Nanobody changes against an ABM domain-containing protein

How does a binder grip a surface with so few large side chains? This site, on an ABM domain-containing protein from Chloroflexota, combines an alanine-rich helical face with a loop of prolines, glycine and aromatic residues, and charged groups lie around both. All structures and binding outcomes here are computed predictions, not measurements.

Target sequence: MIVSVLSRKTAITDPDEWDRRAGRLLERLRPLLERQPGFLGIELSHGEGDSMTEVTRWRSLADCQHYVRDGAAATAATISDALLPTAPYPNGAWTRETREVET

Starting nanobody (VHH): DVQLQESGGGLVQAGGSLRLSCAASGSISDFWLMGWWRQAPGKEREFVARIESDGTIKLADSVKGRFTISIDSAENTLALQMNRLKPEDTAVYYCFALGEGEYWGQGTQVTVSS

This is the structural model for those sequences.
Amino acid sequence: MIVSVLSRKTAITDPDEWDRRAGRLLERLRPLLERQPGFLGIELSHGEGDSMTEVTRWRSLADCQHYVRDGAAATAATISDALLPTAPYPNGAWTRETREVET
Amino acid sequence: DVQLQESGGGLVQAGGSLRLSCAASGSISDFWLMGWWRQAPGKEREFVARIESDGTIKLADSVKGRFTISIDSAENTLALQMNRLKPEDTAVYYCFALGEGEYWGQGTQVTVSS
């Protein structure tokens, strides 16, 4: 199983507000992601301070890499609609780590 | 790192027009999405327009029929043509790009006098 961990900053530091926004985002994202080859699951978590973490799980490295390079564009509009209007926005590249996890 | 720089803001009379431009330091074809957001005093930043890498365009309902978003590939710029401007369009306008990161310009002021 392949795990991709994306980390980025948000202005959302209140855990309750973050949980509400993340829940709405996941409702819209999950159907789009379920159409991606090899998609196994997604979790969003509020990191320390103003950070968030997105964990996606994939059947293979090739499926994960295909999503990151091409498939993520299909979700970009949904991310923009859900997150950007309501937070001071980080400026910069995201941190992404991909690793194999034994089951 | 990617830098975005807006230009074309200013003071204009109601009913007038402005064209905003956003220059990017990297190739704009590498982004999944580019767009414009605006923020009026005392309000949250709000969506105005976006263009996706496949050419799909979305406009906020409040600007449909008045604003046009476009990419100039030769100049490597994103543009926002704003026509029939209203005082409620007064805001700082921000260029935004999404693609393995989130990138914002510094903003350009648009002021529409009545």
């Amino acid at each position: 199983m392949i795990v991709s961990v994306l980390s980025r900053k948000t202005a959302i530091t209140d855990p309750d507000e973050w949980d509400r926004r993340a829940g709405r985002l996941l409702e819209r994202l999950r159907p789009l992601l379920e159409r991606q080859p090899g998609f196994l699951g997604i979790e969003l978590s509020h990191g320390e301070g103003d950070s968030m973490t997105e964990v996606t799980r994939w059947r293979s490295l090739a499926d994960c890499q295909h999503y990151v390079r091409d498939g993520a564009a299909a979700t970009a509009a949904t991310i923009s609609d859900a997150l950007l209007p309501t937070a001071p926005y980080p400026n910069g590249a995201w941190t992404r780590e991909t690793r194999e996890v034994e089951t | 790192d990617v830098q975005l720089q807006e230009s074309g803001g200013g003071l204009v009379q109601a009913g007038g027009s402005l064209r905003l431009s956003c220059a990017a330091s990297g190739s704009i074809s590498d982004f999944w999405l580019m767009g414009w957001w605006r923020q009026a005093p005392g309000k949250e930043r709000e969506f105005v327009a976006r263009i996706e890498s496949d050419g799909t365009i979305k406009l906020a309902d409040s600007v449909k029929g008045r604003f046009t978003i476009s990419i100039d590939s030769a100049e490597n710029t994103l543009a926002l043509q704003m026509n029939r401007l209203k005082p409620e369009d007064t805001a700082v306008y921000y260029c935004f790009a999404l693609g393995e990161g989130e990138y914002w310009g510094q903003g350009t002021q648009v002021t529409v006098s009545s």

Residues are numbered sequentially along each chain, without an antibody scheme. Each variant is built on and compared with the working design, the best so far.

1. Q: Binder Trp32 in CDR1 lies against target Ala72, Ala73, Ala76 and Trp94, and binder Leu98 in CDR3 shares the last two. How do p.Trp32Phe and p.Leu98Trp fare together?

A: The calculation strongly disfavors them and finds no reliable pose. Redistributing bulk may spoil the fit over this shared patch, though neither change can be blamed alone.

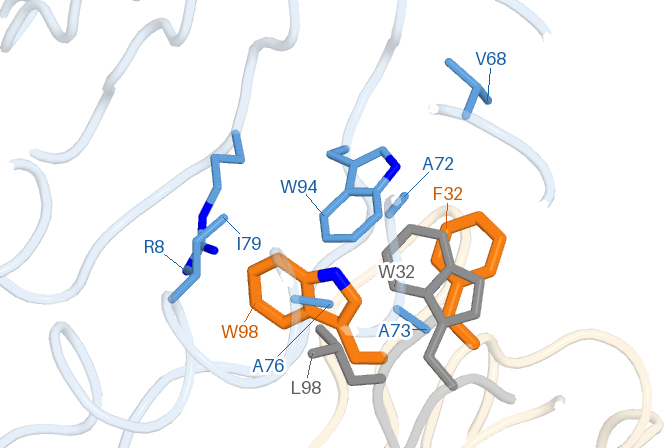
Changes p.Trp32Phe and p.Leu98Trp near target Ala73, Ala76 and Trp94, with old side chains gray, new ones orange and target residues blue. Here and below, any dashes link polar atoms that lie close in one sampled model; the description keeps to bonds found in a majority of the models.

2. Q: Binder Lys58 in CDR2 forms a salt bridge with target Asp81. What does p.Lys58Tyr do?

A: The variant ranks lower, and its placement is uncertain. A neutral ring cannot replace the charge pairing, which probably explains the loss.

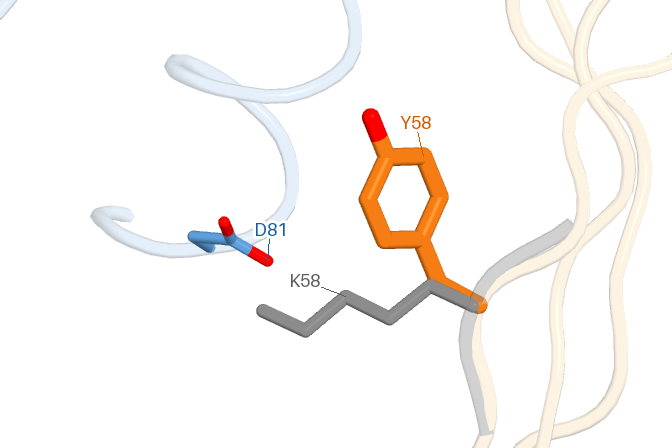
Change p.Lys58Tyr near target Asp81, laid onto the earlier design's pose.

3. Q: Binder Arg50 in CDR2 touches target Ala77 and pairs with Asp81, while binder Phe96 in CDR3 rests against target Leu84. What follows from p.Arg50Lys with p.Phe96Leu?

A: The pair is disfavored, with no dependable pose. Charge and hydrophobicity are conserved, so the shorter reach of either side chain may be responsible.

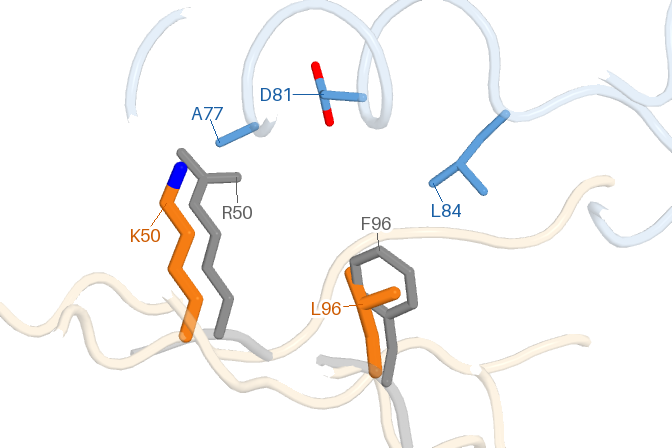
Changes p.Arg50Lys and p.Phe96Leu near target Ala77, Asp81 and Leu84.

4. Q: Binder Tyr103 in CDR3 covers target Gly92 and Ala93. How does p.Tyr103Trp compare?

A: It ranks about level and is not adopted. Tryptophan covers the same residues, suggesting that either flat ring suits this exposed stretch of backbone.

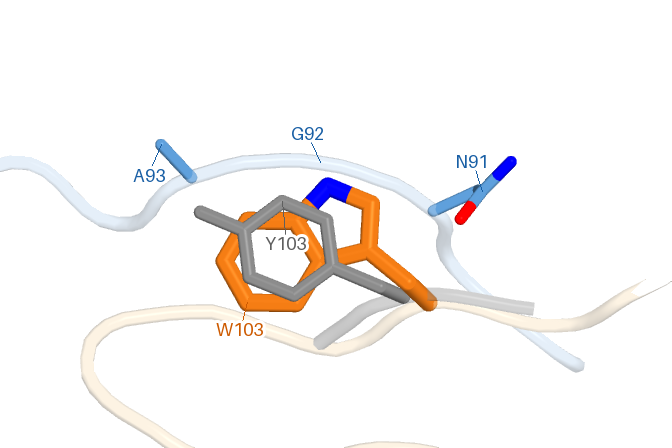
Change p.Tyr103Trp beside target Asn91, Gly92 and Ala93.

5. Q: Binder Gly101 in CDR3 only grazes target Gly92, Ala93 and Trp94. What is the effect of p.Gly101Pro?

A: The ranking falls steeply, and no clear pose emerges. Both neighbors, binder Glu100 and Glu102, make backbone hydrogen bonds to the target, and proline's rigid ring may distort that alignment.

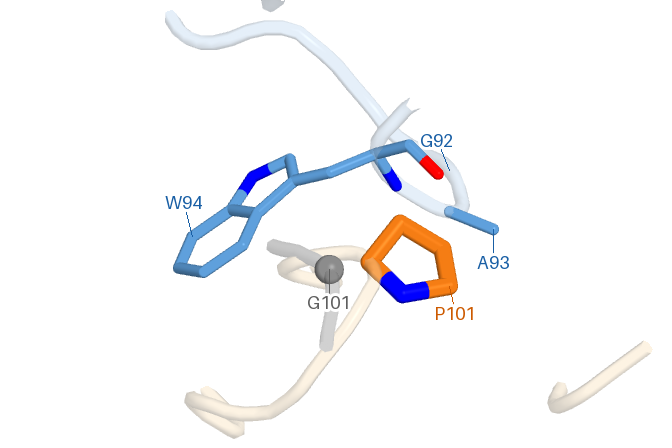
Change p.Gly101Pro near target Gly92, Ala93 and Trp94, laid onto the earlier design's pose.

6. Q: How does p.Tyr103Arg fare in place of the binder ring over target Gly92 and Ala93?

A: It ranks far lower, without a trustworthy placement. Since tryptophan is tolerated, a flexible, charged side chain seems a poor substitute for an aromatic face.

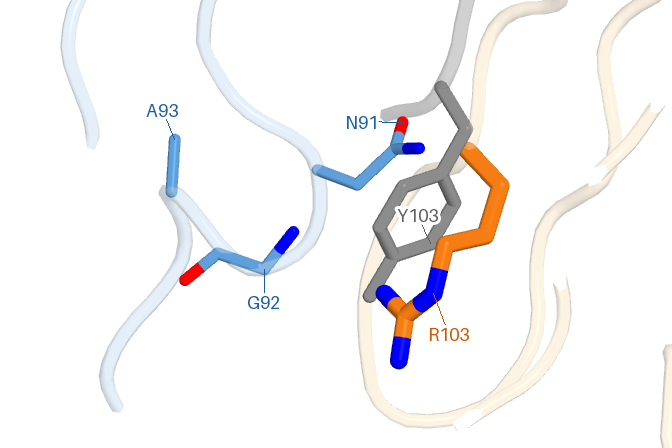
Change p.Tyr103Arg beside target Asn91, Gly92 and Ala93.

7. Q: Binder Leu98 contacts target Ala76 and Trp94. Binder Glu100 bonds backbone to backbone with that tryptophan and forms a salt bridge with target Arg96. What of p.Leu98Ile plus p.Glu100Asp?

A: They are heavily disfavored, leaving the pose unresolved. The shorter aspartate may struggle to reach Arg96, but this variant cannot separate the two effects.

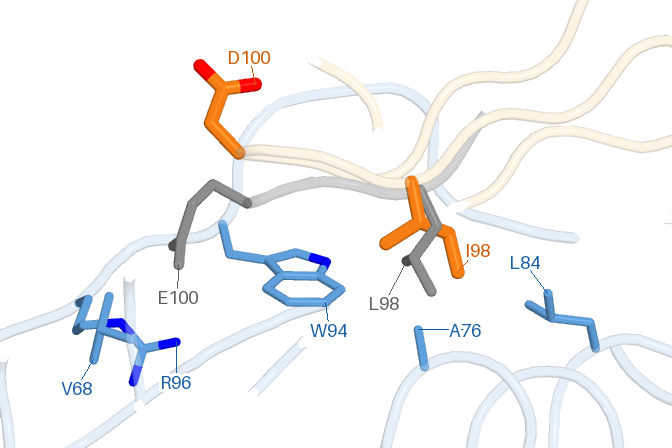
Changes p.Leu98Ile and p.Glu100Asp near target Ala76, Trp94 and Arg96, laid onto the earlier design's pose.

8. Q: What does p.Glu100Leu do alone, at the binder position that bonds with target Trp94 and Arg96?

A: It ranks much lower and cannot be placed reliably. Leucine could still offer backbone hydrogen bonds, so the missing carboxylate is the likelier cause.

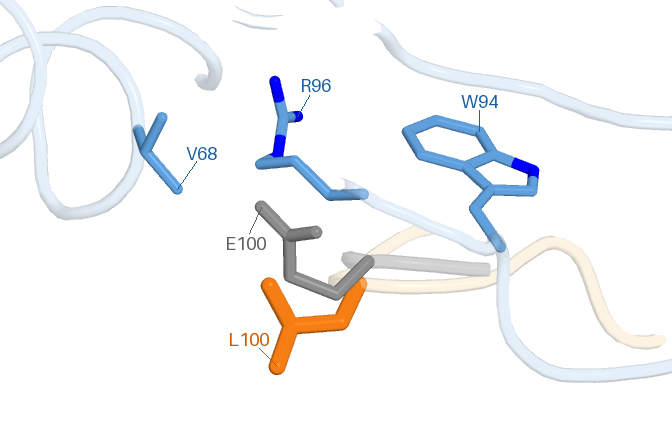
Change p.Glu100Leu near target Trp94 and Arg96, laid onto the earlier design's pose.

9. Q: How does p.Glu100Ile fare opposite the same target residues, Trp94 and Arg96?

A: The calculation strongly disfavors it and settles on no pose. With both hydrophobic replacements losing, the salt bridge looks important.

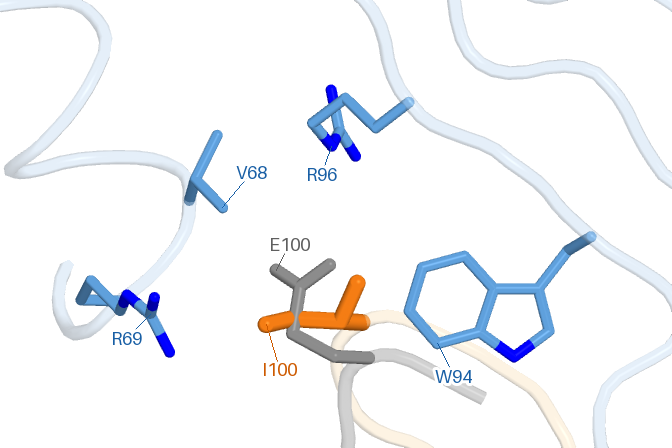
Change p.Glu100Ile near target Val68, Trp94 and Arg96.

10. Q: Binder Gly99 in CDR3 has no consistent contact with the target. What comes of p.Gly99Arg?

A: It is favored and joins the working design. The arginine donates a hydrogen bond to the backbone of target Arg69. Its length probably lets it reach a carbonyl that glycine cannot.

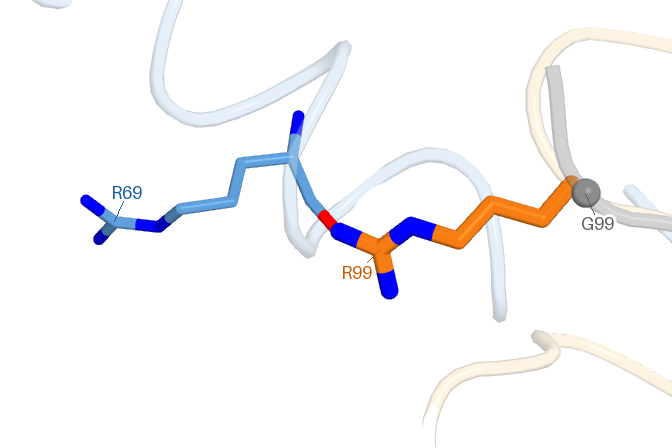
Change p.Gly99Arg beside target Arg69.

11. Q: With Arg99 in place, binder Leu98 still meets target Ala76 and Trp94. How does p.Leu98Ile rank alone?

A: It ranks lower. Isoleucine keeps both contacts, but binder Trp32 loses touch with target Ala76. Branching nearer the backbone may crowd that large neighbor.

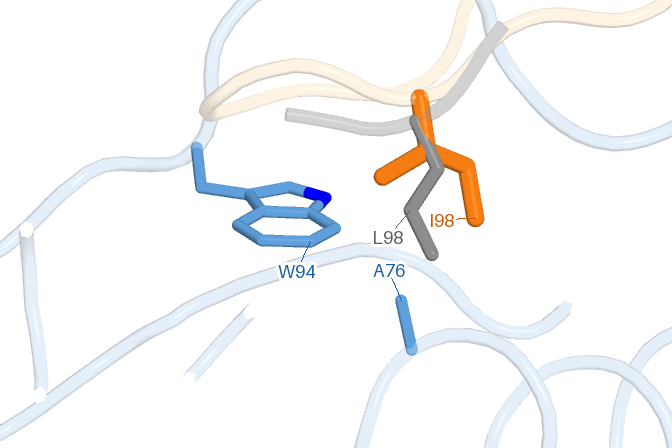
Change p.Leu98Ile beside target Ala76 and Trp94.

12. Q: Binder Leu33 in CDR1 touches target Ala77, and binder Tyr103 covers target Gly92 and Ala93. What results from p.Leu33Ile with p.Tyr103Gln?

A: The variant ranks far lower, with no credible pose. Losing the ring could contribute, as in variant 6, but so could reshaping position 33.

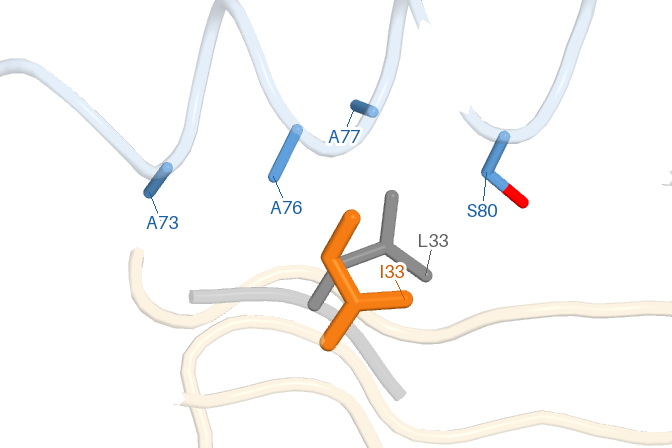
Change p.Leu33Ile near target Ala73, Ala76 and Ala77.

13. Q: Binder Trp32 spans target Ala72, Ala73, Ala76 and Trp94. What does p.Trp32Gln do?

A: It is disfavored, and the pose becomes uncertain. With Leu98 beside it, the smaller polar side chain presumably leaves too much of this nonpolar patch uncovered.

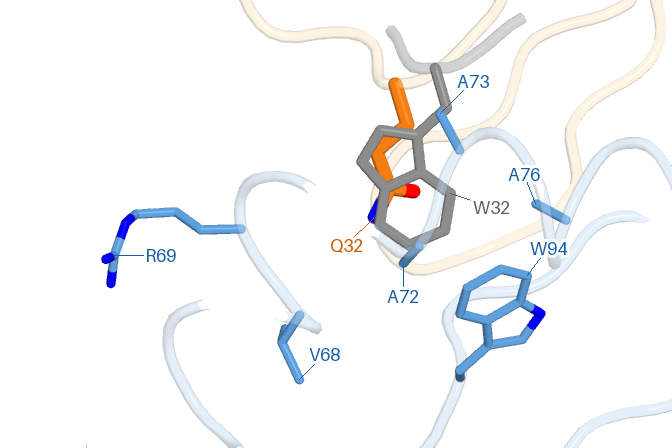
Change p.Trp32Gln near target Ala72, Ala73, Ala76 and Trp94.

14. Q: Binder Trp32 and Leu98 both contact target Ala76 and Trp94. How do p.Trp32Gln and p.Leu98Ile fare together?

A: The pair ranks higher and is carried forward, although each change loses alone. The pose shifts: Gln32 hydrogen-bonds to the backbone of target Val68 and touches Ala73, while Ile98 spans target Ala73, Ala76, Ala77 and Trp94. Binder Leu33 gains target Ala73, and binder framework Gln39 meets target Thr86 and bonds to the Ala87 backbone. Binder Phe96 leaves target Leu84. Removing the bulky ring plausibly lets isoleucine settle against the helix.

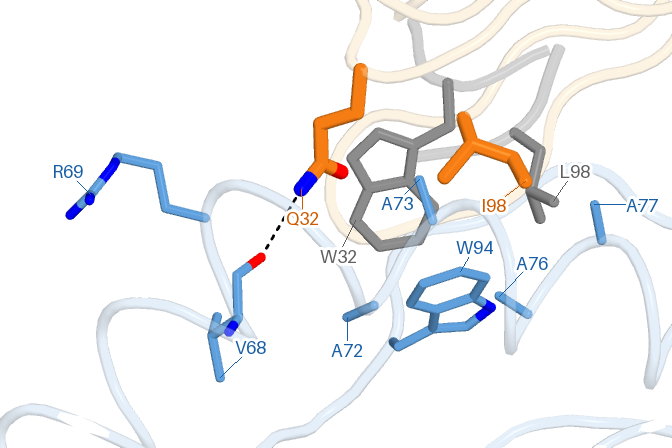
Changes p.Trp32Gln and p.Leu98Ile near target Val68, Ala73, Ala76, Ala77 and Trp94.

15. Q: Binder Leu33 now rests against target Ala73 and Ala77. What is the effect of p.Leu33Ile?

A: The calculation disfavors it by a wide margin. Isoleucine keeps Ala73 but loses Ala77. Leucine's shape may suit this shallow surface better, though one lost contact hardly explains so large a drop.

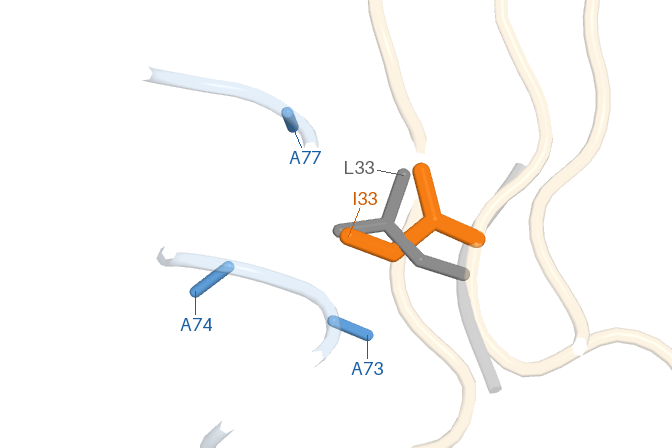
Change p.Leu33Ile beside target Ala73, Ala74 and Ala77.

16. Q: Binder Arg50 now touches target Ala77 without its earlier salt bridge to Asp81. How does p.Arg50His compare?

A: It is favored and enters the working design. Histidine only brushes Ala77. In the binder framework, Trp37 gains target Tyr89 and Phe47 makes a backbone hydrogen bond to target Asp81, while Arg45 loses its bond to the target Leu84 backbone. A shorter side chain may let the framework reseat once the charge pair is gone.

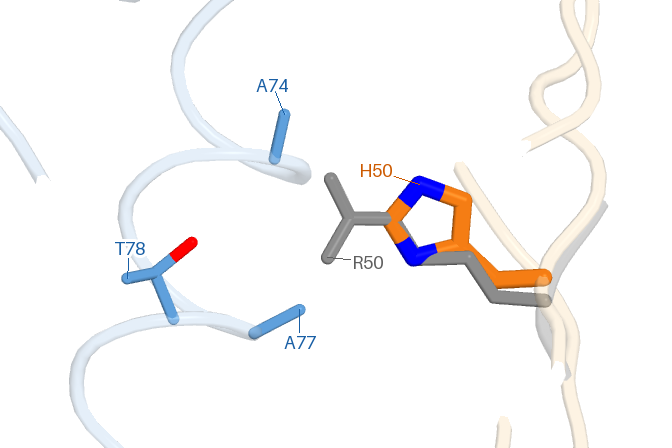
Change p.Arg50His near target Ala74, Ala77 and Thr78.

The best design overall carries p.Trp32Gln, p.Arg50His, p.Leu98Ile and p.Gly99Arg. It ranks far higher than the start, and its predicted interface is moderately confident.

Final sequence: DVQLQESGGGLVQAGGSLRLSCAASGSISDFQLMGWWRQAPGKEREFVAHIESDGTIKLADSVKGRFTISIDSAENTLALQMNRLKPEDTAVYYCFAIREGEYWGQGTQVTVSS

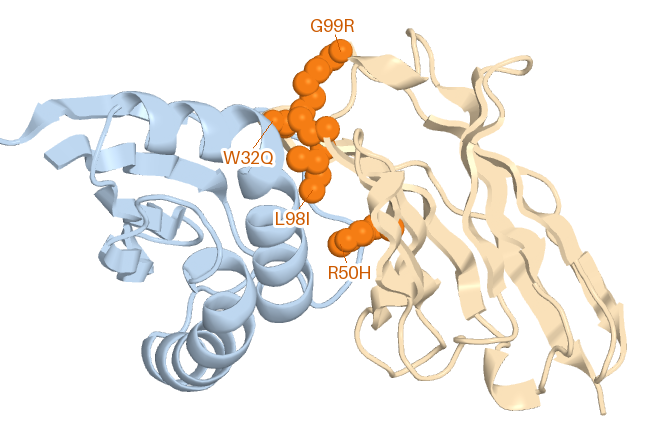
The final complex, with the target pale blue, the binder pale orange and the changed side chains as orange spheres.

For this target, the predictions favor closely fitted aliphatic side chains on the alanine-rich helix: leucine at binder position 33, and isoleucine at 98 when paired with glutamine at 32. They also favor a CDR3 that follows the target backbone at Gly92 and Trp94, with binder Glu100 and Glu102 meeting target Arg96 and Arg8, glycine at 101 and an aromatic ring at 103. Arginine is preferred to glycine at 99, although its bond to target Arg69 is not among the final contacts, and histidine is preferred to arginine at 50 in the shifted pose.

The modelled framework carries much of the rest, though its residues are never varied. Binder Trp37 and Trp104 lie against target Tyr89, binder Gln39 and Arg45 engage target residues 84 to 87, and binder Glu44 pairs with target Arg21.

The predictions argue against hydrophobic replacements for binder Glu100, proline at 101, arginine at 103, isoleucine at 33 and, in the starting pose, tyrosine at 58. They also disfavor making either half of the Gln32–Ile98 pair alone.